# Side-chain requirements of a nanobody interface with PCu(A)C

A surface made of β-strands and their adjoining loops poses a mixed chemical problem. Nonpolar side chains lie beside charged ones, and exposed backbone groups need new hydrogen-bond partners if a binder displaces their water. The site considered here was a surface of this kind on the copper chaperone PCu(A)C from Nevskia, and the binder was a 112-residue nanobody (VHH). All structures and binding outcomes below are computational estimates, and none was measured.

The target sequence was: MPSRLTAACLAFATLLPFAASAHDYTTGKMKVLHPWTDPTPAGTASAPLRLRIVEIQADDRLLAAETPVAARIEVIPAAGDAEPGIALINGQDLKLGDEDARGGARLRLHGINTQLFFGREYPLNLHFAKAGMVEAGLIISDPE

The starting nanobody sequence was: EVQLVESGGGLVQAGGSLRLSCVASGITLKNNILAWYRQPPGNERDWVATIVGSFTYYADSVKGRFTVSRDNAKNTLYLQMNSLEPEDTATYYCWDQRYNIWGQGTLVTVSS

Co-folded model of the target and the binder:
């Protein structure tokens, strides 16, 4: 019997995320450190998303982020910044946290759809205008 | 049934032009962050261009030669490629950030 088992090519072997040491995610142009948020009880709608980006070697912009545990991630630009997203400046580290960040720039999870337990890790994708998509992890941790 | 379908690739001589299209079905592209990537033969997928609202961003290697645009009425993302060079040879993919979906790709071959 002729069968065309075009079996193919599932050459899409699952792309393994790079396991950077200590939740560090390196591109050729930057290093994303330790994306994290607070543990949340069930029913929590919103939480901050915190991270640092260091070793920035070219200007860029963080335009979007997504994770399966939230309906969306809001990318809040610095006050007075007319462009979308959050600027990355060559040679200048970026720390995103609560409202005290550079010019108020910050990230927020909205529509959290599961309880976020301490110590869990979920997928987090970051999209930069120039560096492209960075596959990272969102860790659930207490503030330090 | 969410789908992105690229078209417009083909063989072109260096210095020539092509316009790629990415038609969405099952979703609307309006208000989404949209991008073009390309994968040269034997290499990793590289970012080419991004459109967010009225803002456009380009890789240095294509700046001034490529233009990304969106037609909301046709639910279509475009990449106008001018002054093509052999190093532009790649499979070109569109990406919708909101739904994290990719098209199947369209091959562009630039001959000298």
């Amino acid at each position: 019997m002729p069968s065309r088992l075009t079996a193919a090519c599932l050459a899409f072997a699952t792309l393994l995320p790079f396991a950077a040491s200590a939740h560090d995610y390196t591109t050729g142009k930057m290093k994303v450190l330790h994306p994290w948020t607070d543990p949340t009880p069930a029913g929590t709608a919103s939480a901050p998303l915190r991270l640092r980006i260091v070793e920035i070697q070219a200007d860029d912009r963080l335009l979007a982020a997504e994770t399966p545990v939230a309906a969306r991630i809001e990318v809040i630009p610095a006050a007075g910044d007319a462009e979308p997203g959050i600027a990355l400046i060559n040679g200048q580290d970026l720390k995103l946290g609560d409202e005290d960040a550079r010019g108020g720039a910050r990230l927020r999870l909205h529509g959290i759809n599961t309880q976020l337990f301490f110590g869990r890790e979920y997928p987090l994708n970051l999209h930069f205008a120039k560096a492209g998509m960075v596959e990272a992890g969102l860790i659930i941790s207490d503030p330090e | 049934e969410v789908q992105l379908v690229e078209s417009g690739g083909g063989l072109v001589q260096a210095g020539g032009s092509l316009r790629l299209s990415c038609v969405a079905s099952g979703i609307t592209l309006k208000n989404n962050i949209l991008a073009w990537y390309r994968q040269p033969p034997g290499n990793e997928r590289d970012w080419v261009a991004t459109i967010v609202g009225s803002f456009t961003y380009y890789a240095d290697s294509v700046k001034g030669r490529f233009t990304v645009s969106r037609d909301n009425a046709k639910n279509t993302l475009y990449l106008q490629m001018n002054s093509l060079e052999p190093e532009d040879t790649a499979t070109y993919y569109c990406w919708d950030q909101r739904y994290n979906i990719w098209g199947q790709g369209t091959l562009v071959t630039v001959s000298s």

Residues are numbered sequentially along each chain, not by an antibody convention. Every change was made in the nanobody, and each design was built on and compared with the working design, the best obtained up to that point. The starting nanobody could not be placed on the target with confidence.

## Aromatic residues of CDR3 and CDR2

The first design, W95F, replaced a CDR3 tryptophan that had no assignable contacts with a smaller ring lacking a hydrogen-bond donor. The predicted effect was negative. This variant could not be placed reliably either, so no contact explained the difference, and W95 was kept.

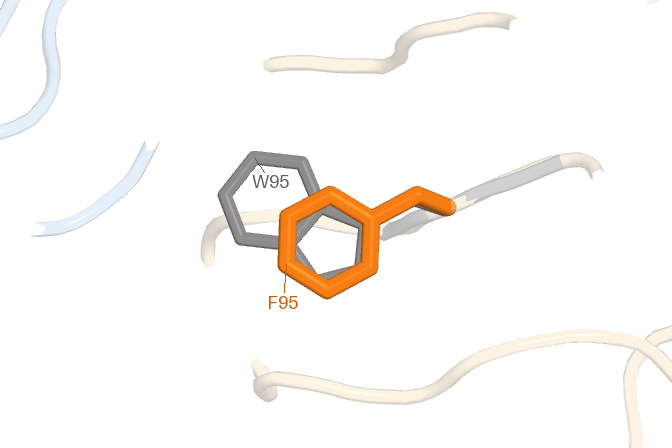
W95F, with the old binder overlaid on the new pose and no target residue near enough to draw; close-ups show old side chains in gray, new ones in orange and target residues in blue. In every panel, a dashed line is a polar contact in that particular model; some don't hold up in repeat predictions, and the text doesn't count them.

In CDR2, F55H exchanged a phenylalanine with no known partner for a smaller, more polar ring. The design was predicted to bind more weakly and was set aside. Its position remained uncertain, and histidine alone was evidently not enough to define an interface.

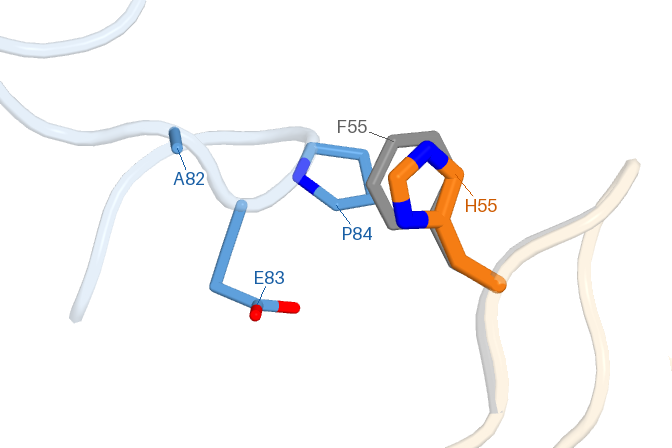
F55H near target residues A82, E83 and P84, with the old binder overlaid on the new pose.

F55M/Y57W combined a flexible side chain with an enlarged ring at two CDR2 positions whose contacts were still undefined. The pair was predicted to be damaging. No dependable binding mode emerged to suggest why, and neither change was retained.

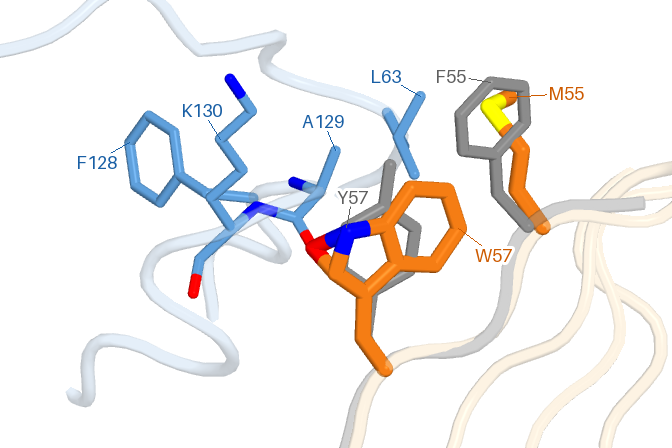
F55M/Y57W near target residues L63, F128, A129 and K130, with the old binder overlaid on the new pose.

Y57N replaced the same tyrosine, which had no established partner, with a short amide. Weaker binding was predicted, again without a trustworthy complex to interpret. The starting sequence remained the working design.

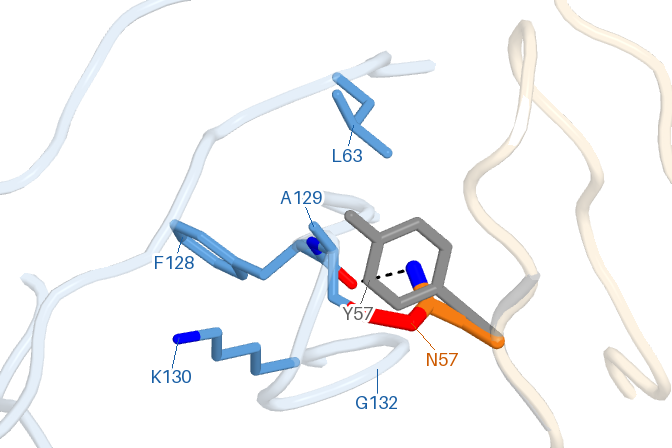
Y57N near target residues L63, F128, A129, K130 and G132, with the old binder overlaid on the new pose.

V52L/F55H/Y57F lengthened an aliphatic side chain, introduced histidine and removed the tyrosine hydroxyl, all at CDR2 positions without defined contacts. The predicted effect was positive, and this became the working design. The nanobody now had a credible position, with L52 against the target's L63, H55 against its P84, and F57 among its R61, L63, P84 and A129.

Leucine, proline, alanine and the hydrocarbon portion of arginine can all accommodate a nonpolar ring, which plausibly made this patch a suitable seat for F57. The gain could not be assigned to one change, however. F55H had been unfavorable alone, so any benefit from it apparently depended on its neighbors.

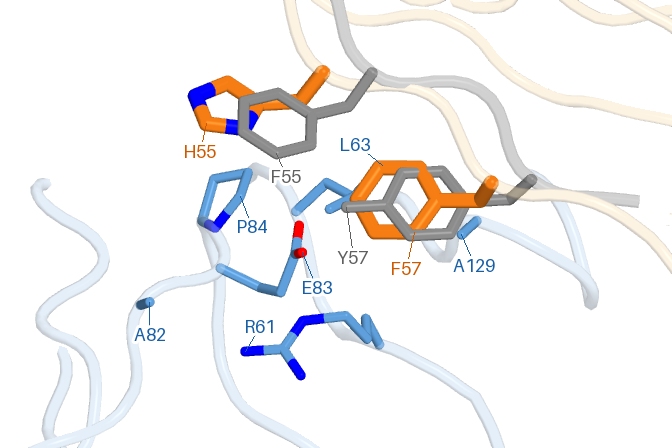
The F55H and Y57F changes with target residues R61, L63, A82, E83, P84 and A129.

## Contacts along the target's H127–M133 segment

I33M/T50G/N100K reached all three CDRs. I33 in CDR1 had rested against the target's L63 and H127, T50 in CDR2 had touched its A129 and hydrogen-bonded to that residue's backbone, and N100 in CDR3 had lain against its M133. The design was predicted to bind far more weakly and was discarded, with no reliable binding mode remaining. Glycine removed the threonine side chain altogether, but the more flexible methionine or the new lysine charge could also have been responsible.

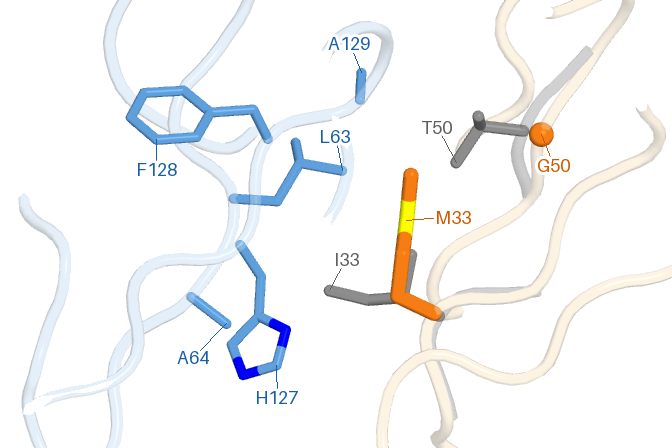
The I33M and T50G changes overlaid on the earlier pose, with target residues L63, A64, H127, F128 and A129.

Q97N shortened by one methylene a CDR3 amide that had hydrogen-bonded to the target's H127 and touched both H127 and G132. This change was predicted to be advantageous and was carried forward. N97 kept the hydrogen bond and the contact with H127 but no longer reached G132. The shorter side chain may have made the same bond with less conformational freedom to lose.

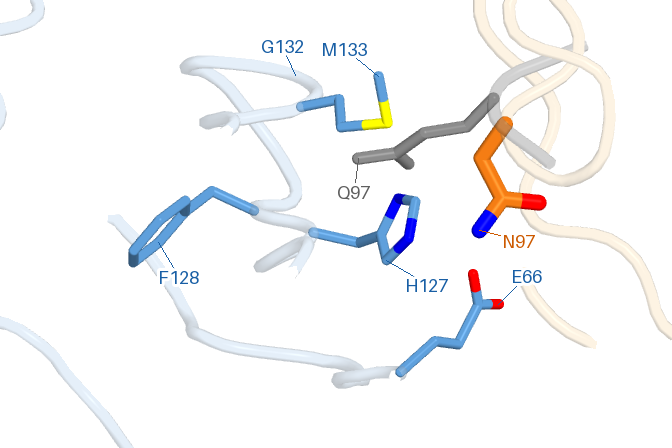
Q97N with target residues E66, H127, F128, G132 and M133.

## CDR2 and its neighboring loops

F57Y restored the hydroxyl to the ring that sat among the target's R61, L63, P84 and A129. The predicted effect was strongly negative, and the complex could no longer be modelled with confidence. Because the hydroxyl was the only difference, a reasonable inference was that the patch lacked either room or a hydrogen-bond partner for it. F57 was retained.

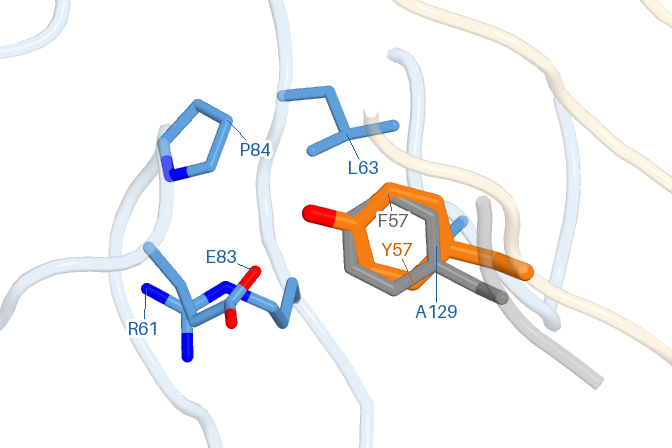
F57Y with target residues R61, L63, E83, P84 and A129.

T50I/N100F made two polar residues nonpolar. T50 had supplied the hydrogen bond to the target's A129 backbone, while N100 had contacted its M133. Much weaker binding was predicted, and the design, which had no dependable placement, was dropped. Isoleucine kept the branching of threonine but not its hydroxyl, and phenylalanine may have been too bulky beside M133. The two effects could not be separated.

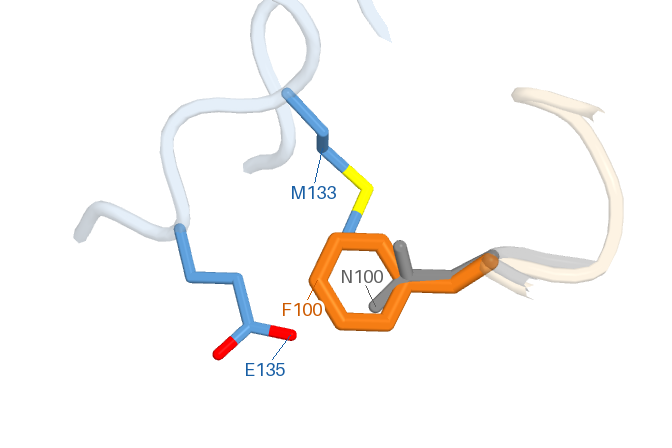
The N100F change overlaid on the earlier pose, with target residues M133 and E135.

I33L/T50S was chemically more conservative. In the working design, I33 touched the target's L63, and T50 still lay against A129 and bonded to its backbone. The pair was predicted to be severely damaging, leaving the nanobody's position unresolved, and was not kept. Serine still offered a hydroxyl, so that group alone did not preserve the interface. Both changes removed a β-branch, which suggested that precise shape mattered at one or both positions.

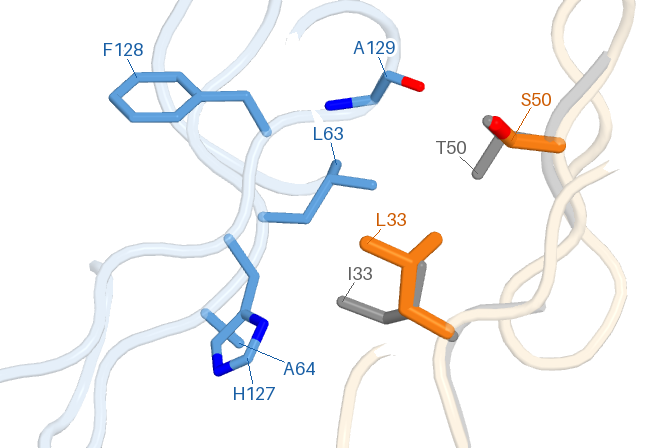
I33L/T50S overlaid on the earlier pose, with target residues L63, A64, H127, F128 and A129.

L52V/H55F returned two CDR2 residues to their starting identities while keeping F57. L52 had contacted the target's L63, and H55 its P84. This design was predicted to bind much more weakly and was rejected. The nanobody shifted, bringing V52 against the target's L63 and P84, F55 against its E83 and P84, and W95 against its H127.

In that shift, framework residue Y37 lost its hydrogen bond to the target's K130 backbone, T50 no longer nestled against A129, and F57 moved off P84. The new local contacts thus seemed to come at the cost of alignment elsewhere. F57 was not sufficient by itself, and L52, H55 or both apparently helped to orient the nanobody.

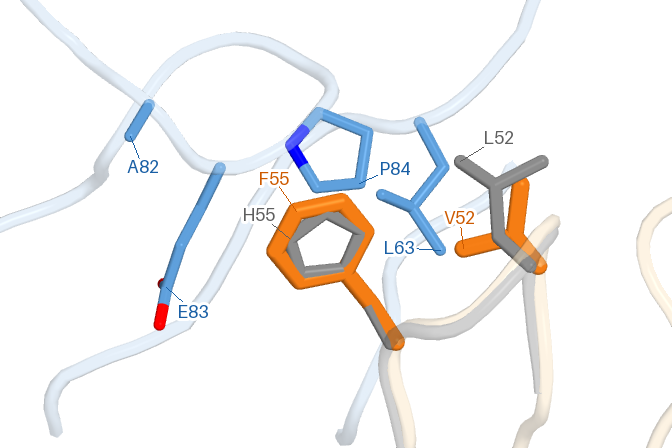
L52V/H55F with target residues L63, A82, E83 and P84, with the old binder overlaid on the new pose.

H55V replaced only the ring that lay on the target's P84, substituting a small branched side chain. The predicted effect was strongly negative, with no credible complex, so H55 stayed. Flat rings often stack well on proline, and valine offers no such face. Since phenylalanine had also fared poorly here, albeit alongside L52V, the size or polarity of histidine may have mattered as well.

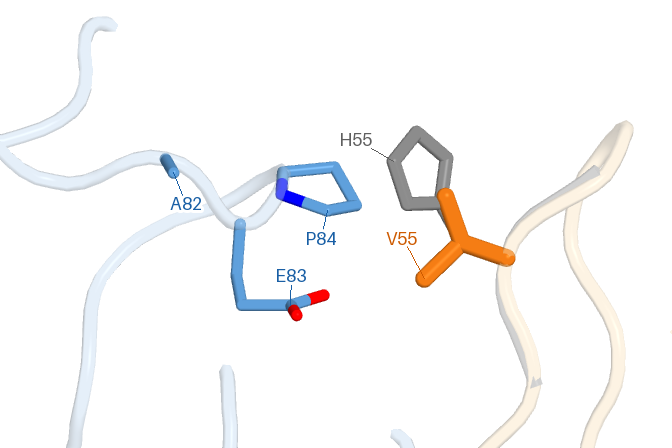
H55V overlaid on the earlier pose, with target residues A82, E83 and P84.

I33W/N97Y put large aromatic residues in place of the isoleucine touching the target's L63 and the asparagine bonded to its H127. Binding was predicted to be far weaker, and the working design was unchanged. The variant could not be positioned reliably, perhaps because one or both rings crowded the strands against which the smaller residues had fitted.

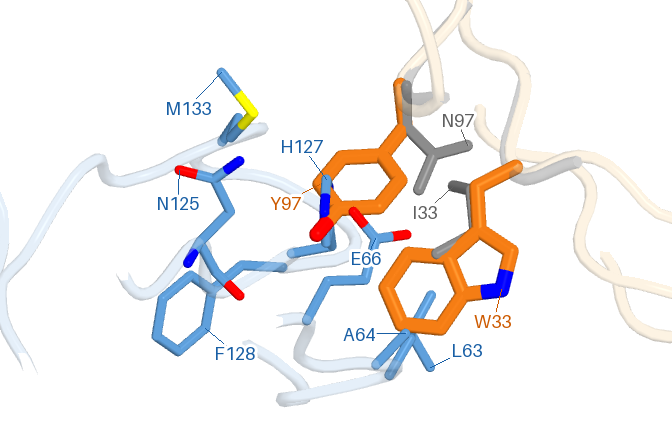
I33W/N97Y overlaid on the earlier pose, with target residues L63, A64, E66, N125, H127, F128 and M133.

F57L kept a nonpolar side chain among the target's R61, L63, P84 and A129 but removed the ring. The change was predicted to be highly damaging and was abandoned, as the binding mode again became uncertain. Taken with F57Y, this implied that the patch favored a broad, flat side chain with no polar tip, and that hydrophobicity alone was insufficient.

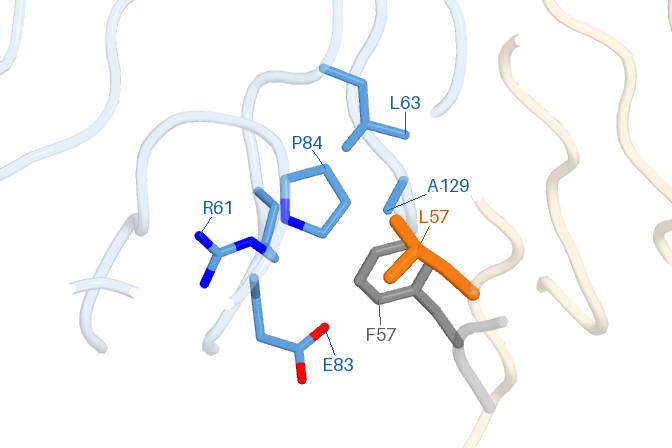
F57L with target residues R61, L63, E83, P84 and A129.

## The CDR3 and CDR2 sides of the interface

W95Y/N97V altered two CDR3 residues. W95 had lain against the target's G132 and M133, and N97 had touched and hydrogen-bonded to its H127. The design was predicted to bind much more tightly and became the working design. Y95 kept the G132 contact and formed a hydrogen bond to the M133 backbone, while V97 touched H127 and G132 without a hydrogen bond. Elsewhere, the nanobody's R98 gained a salt bridge with the target's E66, and L52 reached P84.

The new backbone bond offered a plausible explanation, since tyrosine has a hydroxyl that tryptophan and the phenylalanine tried earlier both lack. Neither change was tested alone, though, and the fit of valine or the salt bridge may also have contributed.

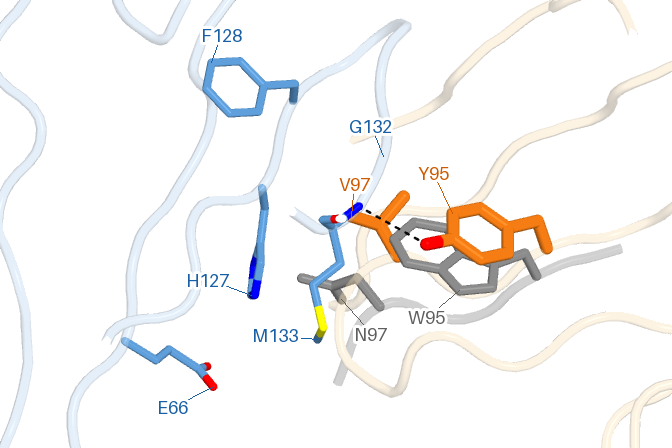
W95Y/N97V with target residues E66, H127, F128, G132 and M133.

V97S/R98N placed small, neutral polar residues at adjacent CDR3 positions. V97 had contacted the target's H127 and G132, and R98 had touched its H127 and E66, forming the salt bridge with the latter. The predicted effect was positive, and both changes were adopted. S97 restored a hydrogen bond to H127, whereas N98 only grazed that residue and the salt bridge disappeared. In CDR2, F57 gained the target's E83 and left A129, and L52 withdrew from P84.

The salt bridge was therefore dispensable in this combination. Exposed ion pairs often contribute little because water competes for both charges, and a short hydrogen bond to H127 may have been worth more.

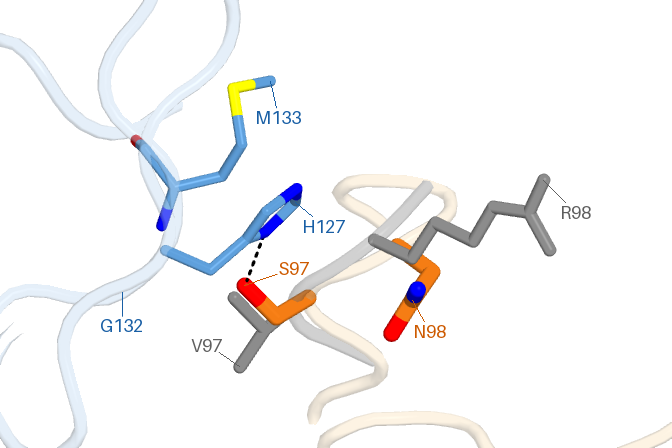
V97S/R98N with target residues H127, G132 and M133, with the old binder overlaid on the new pose.

L52P/F57L/N100L changed the leucine against the target's L63, the ring among its R61, L63, E83 and P84, and the asparagine beside its M133. Far weaker binding was predicted, no reliable complex was obtained, and the design was discarded. F57L had already been damaging alone and might account for the result. Proline could also have distorted CDR2, while the effect of N100L remained unknown.

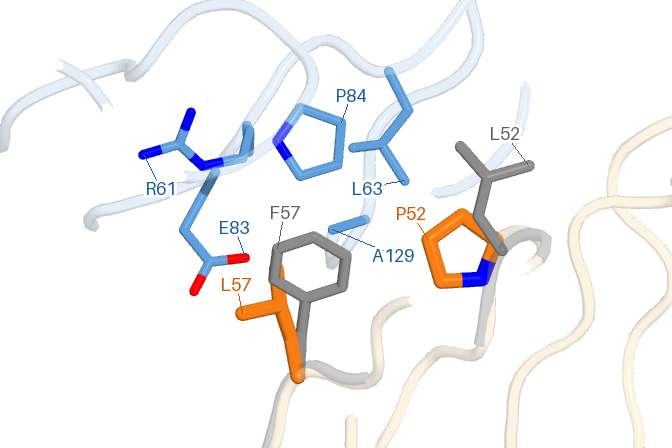
The L52P and F57L changes overlaid on the earlier pose, with target residues R61, L63, E83, P84 and A129.

## The complex as a whole

The best design overall was the one produced by V97S/R98N, which differed from the start by V52L/F55H/Y57F/W95Y/Q97S/R98N. It was predicted to bind far more tightly than the starting nanobody, and its interface was modelled with confidence.

Its sequence was: EVQLVESGGGLVQAGGSLRLSCVASGITLKNNILAWYRQPPGNERDWVATILGSHTFYADSVKGRFTVSRDNAKNTLYLQMNSLEPEDTATYYCYDSNYNIWGQGTLVTVSS

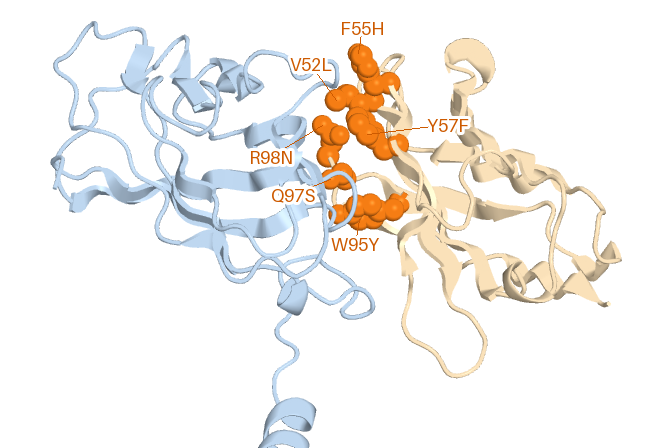
The final complex, with the target in pale blue, the nanobody in pale orange and the side chains that differ from the start as orange spheres.

## What the target asks of a binder

On the target's L63 and P84 patch, the predictions favored close complementarity of shape from CDR2. The clearest preferences were for phenylalanine at binder position 57, which also reached R61 and E83, and histidine at position 55, against P84. Leucine at 52 and isoleucine at 33 provided aliphatic cover for L63, with I33 also touching H127, although neither position was varied alone.

Along the target's H127–M133 segment, the favored design relied on uncharged hydrogen-bonding groups. The binder's T50 and W47 bonded to the A129 backbone, Y37 to the K130 backbone and Y95 to the M133 backbone, while N100 lay against M133. The framework residues Y37 and W47 were never changed, so their importance rested on the modelled contacts. Position 97 accommodated several small side chains facing H127, and serine paired with asparagine at 98 fared best, with no need for a salt bridge to E66.

The predictions argued against tyrosine or leucine at binder position 57, valine at 55, and bulky rings introduced together at 33 and 97. Every combination that replaced I33, T50 or N100 was also strongly disfavored, even one as conservative as I33L/T50S. Extra nonpolar bulk was thus a poor substitute for side chains that fitted the patch closely and left the target's backbone with hydrogen-bond partners.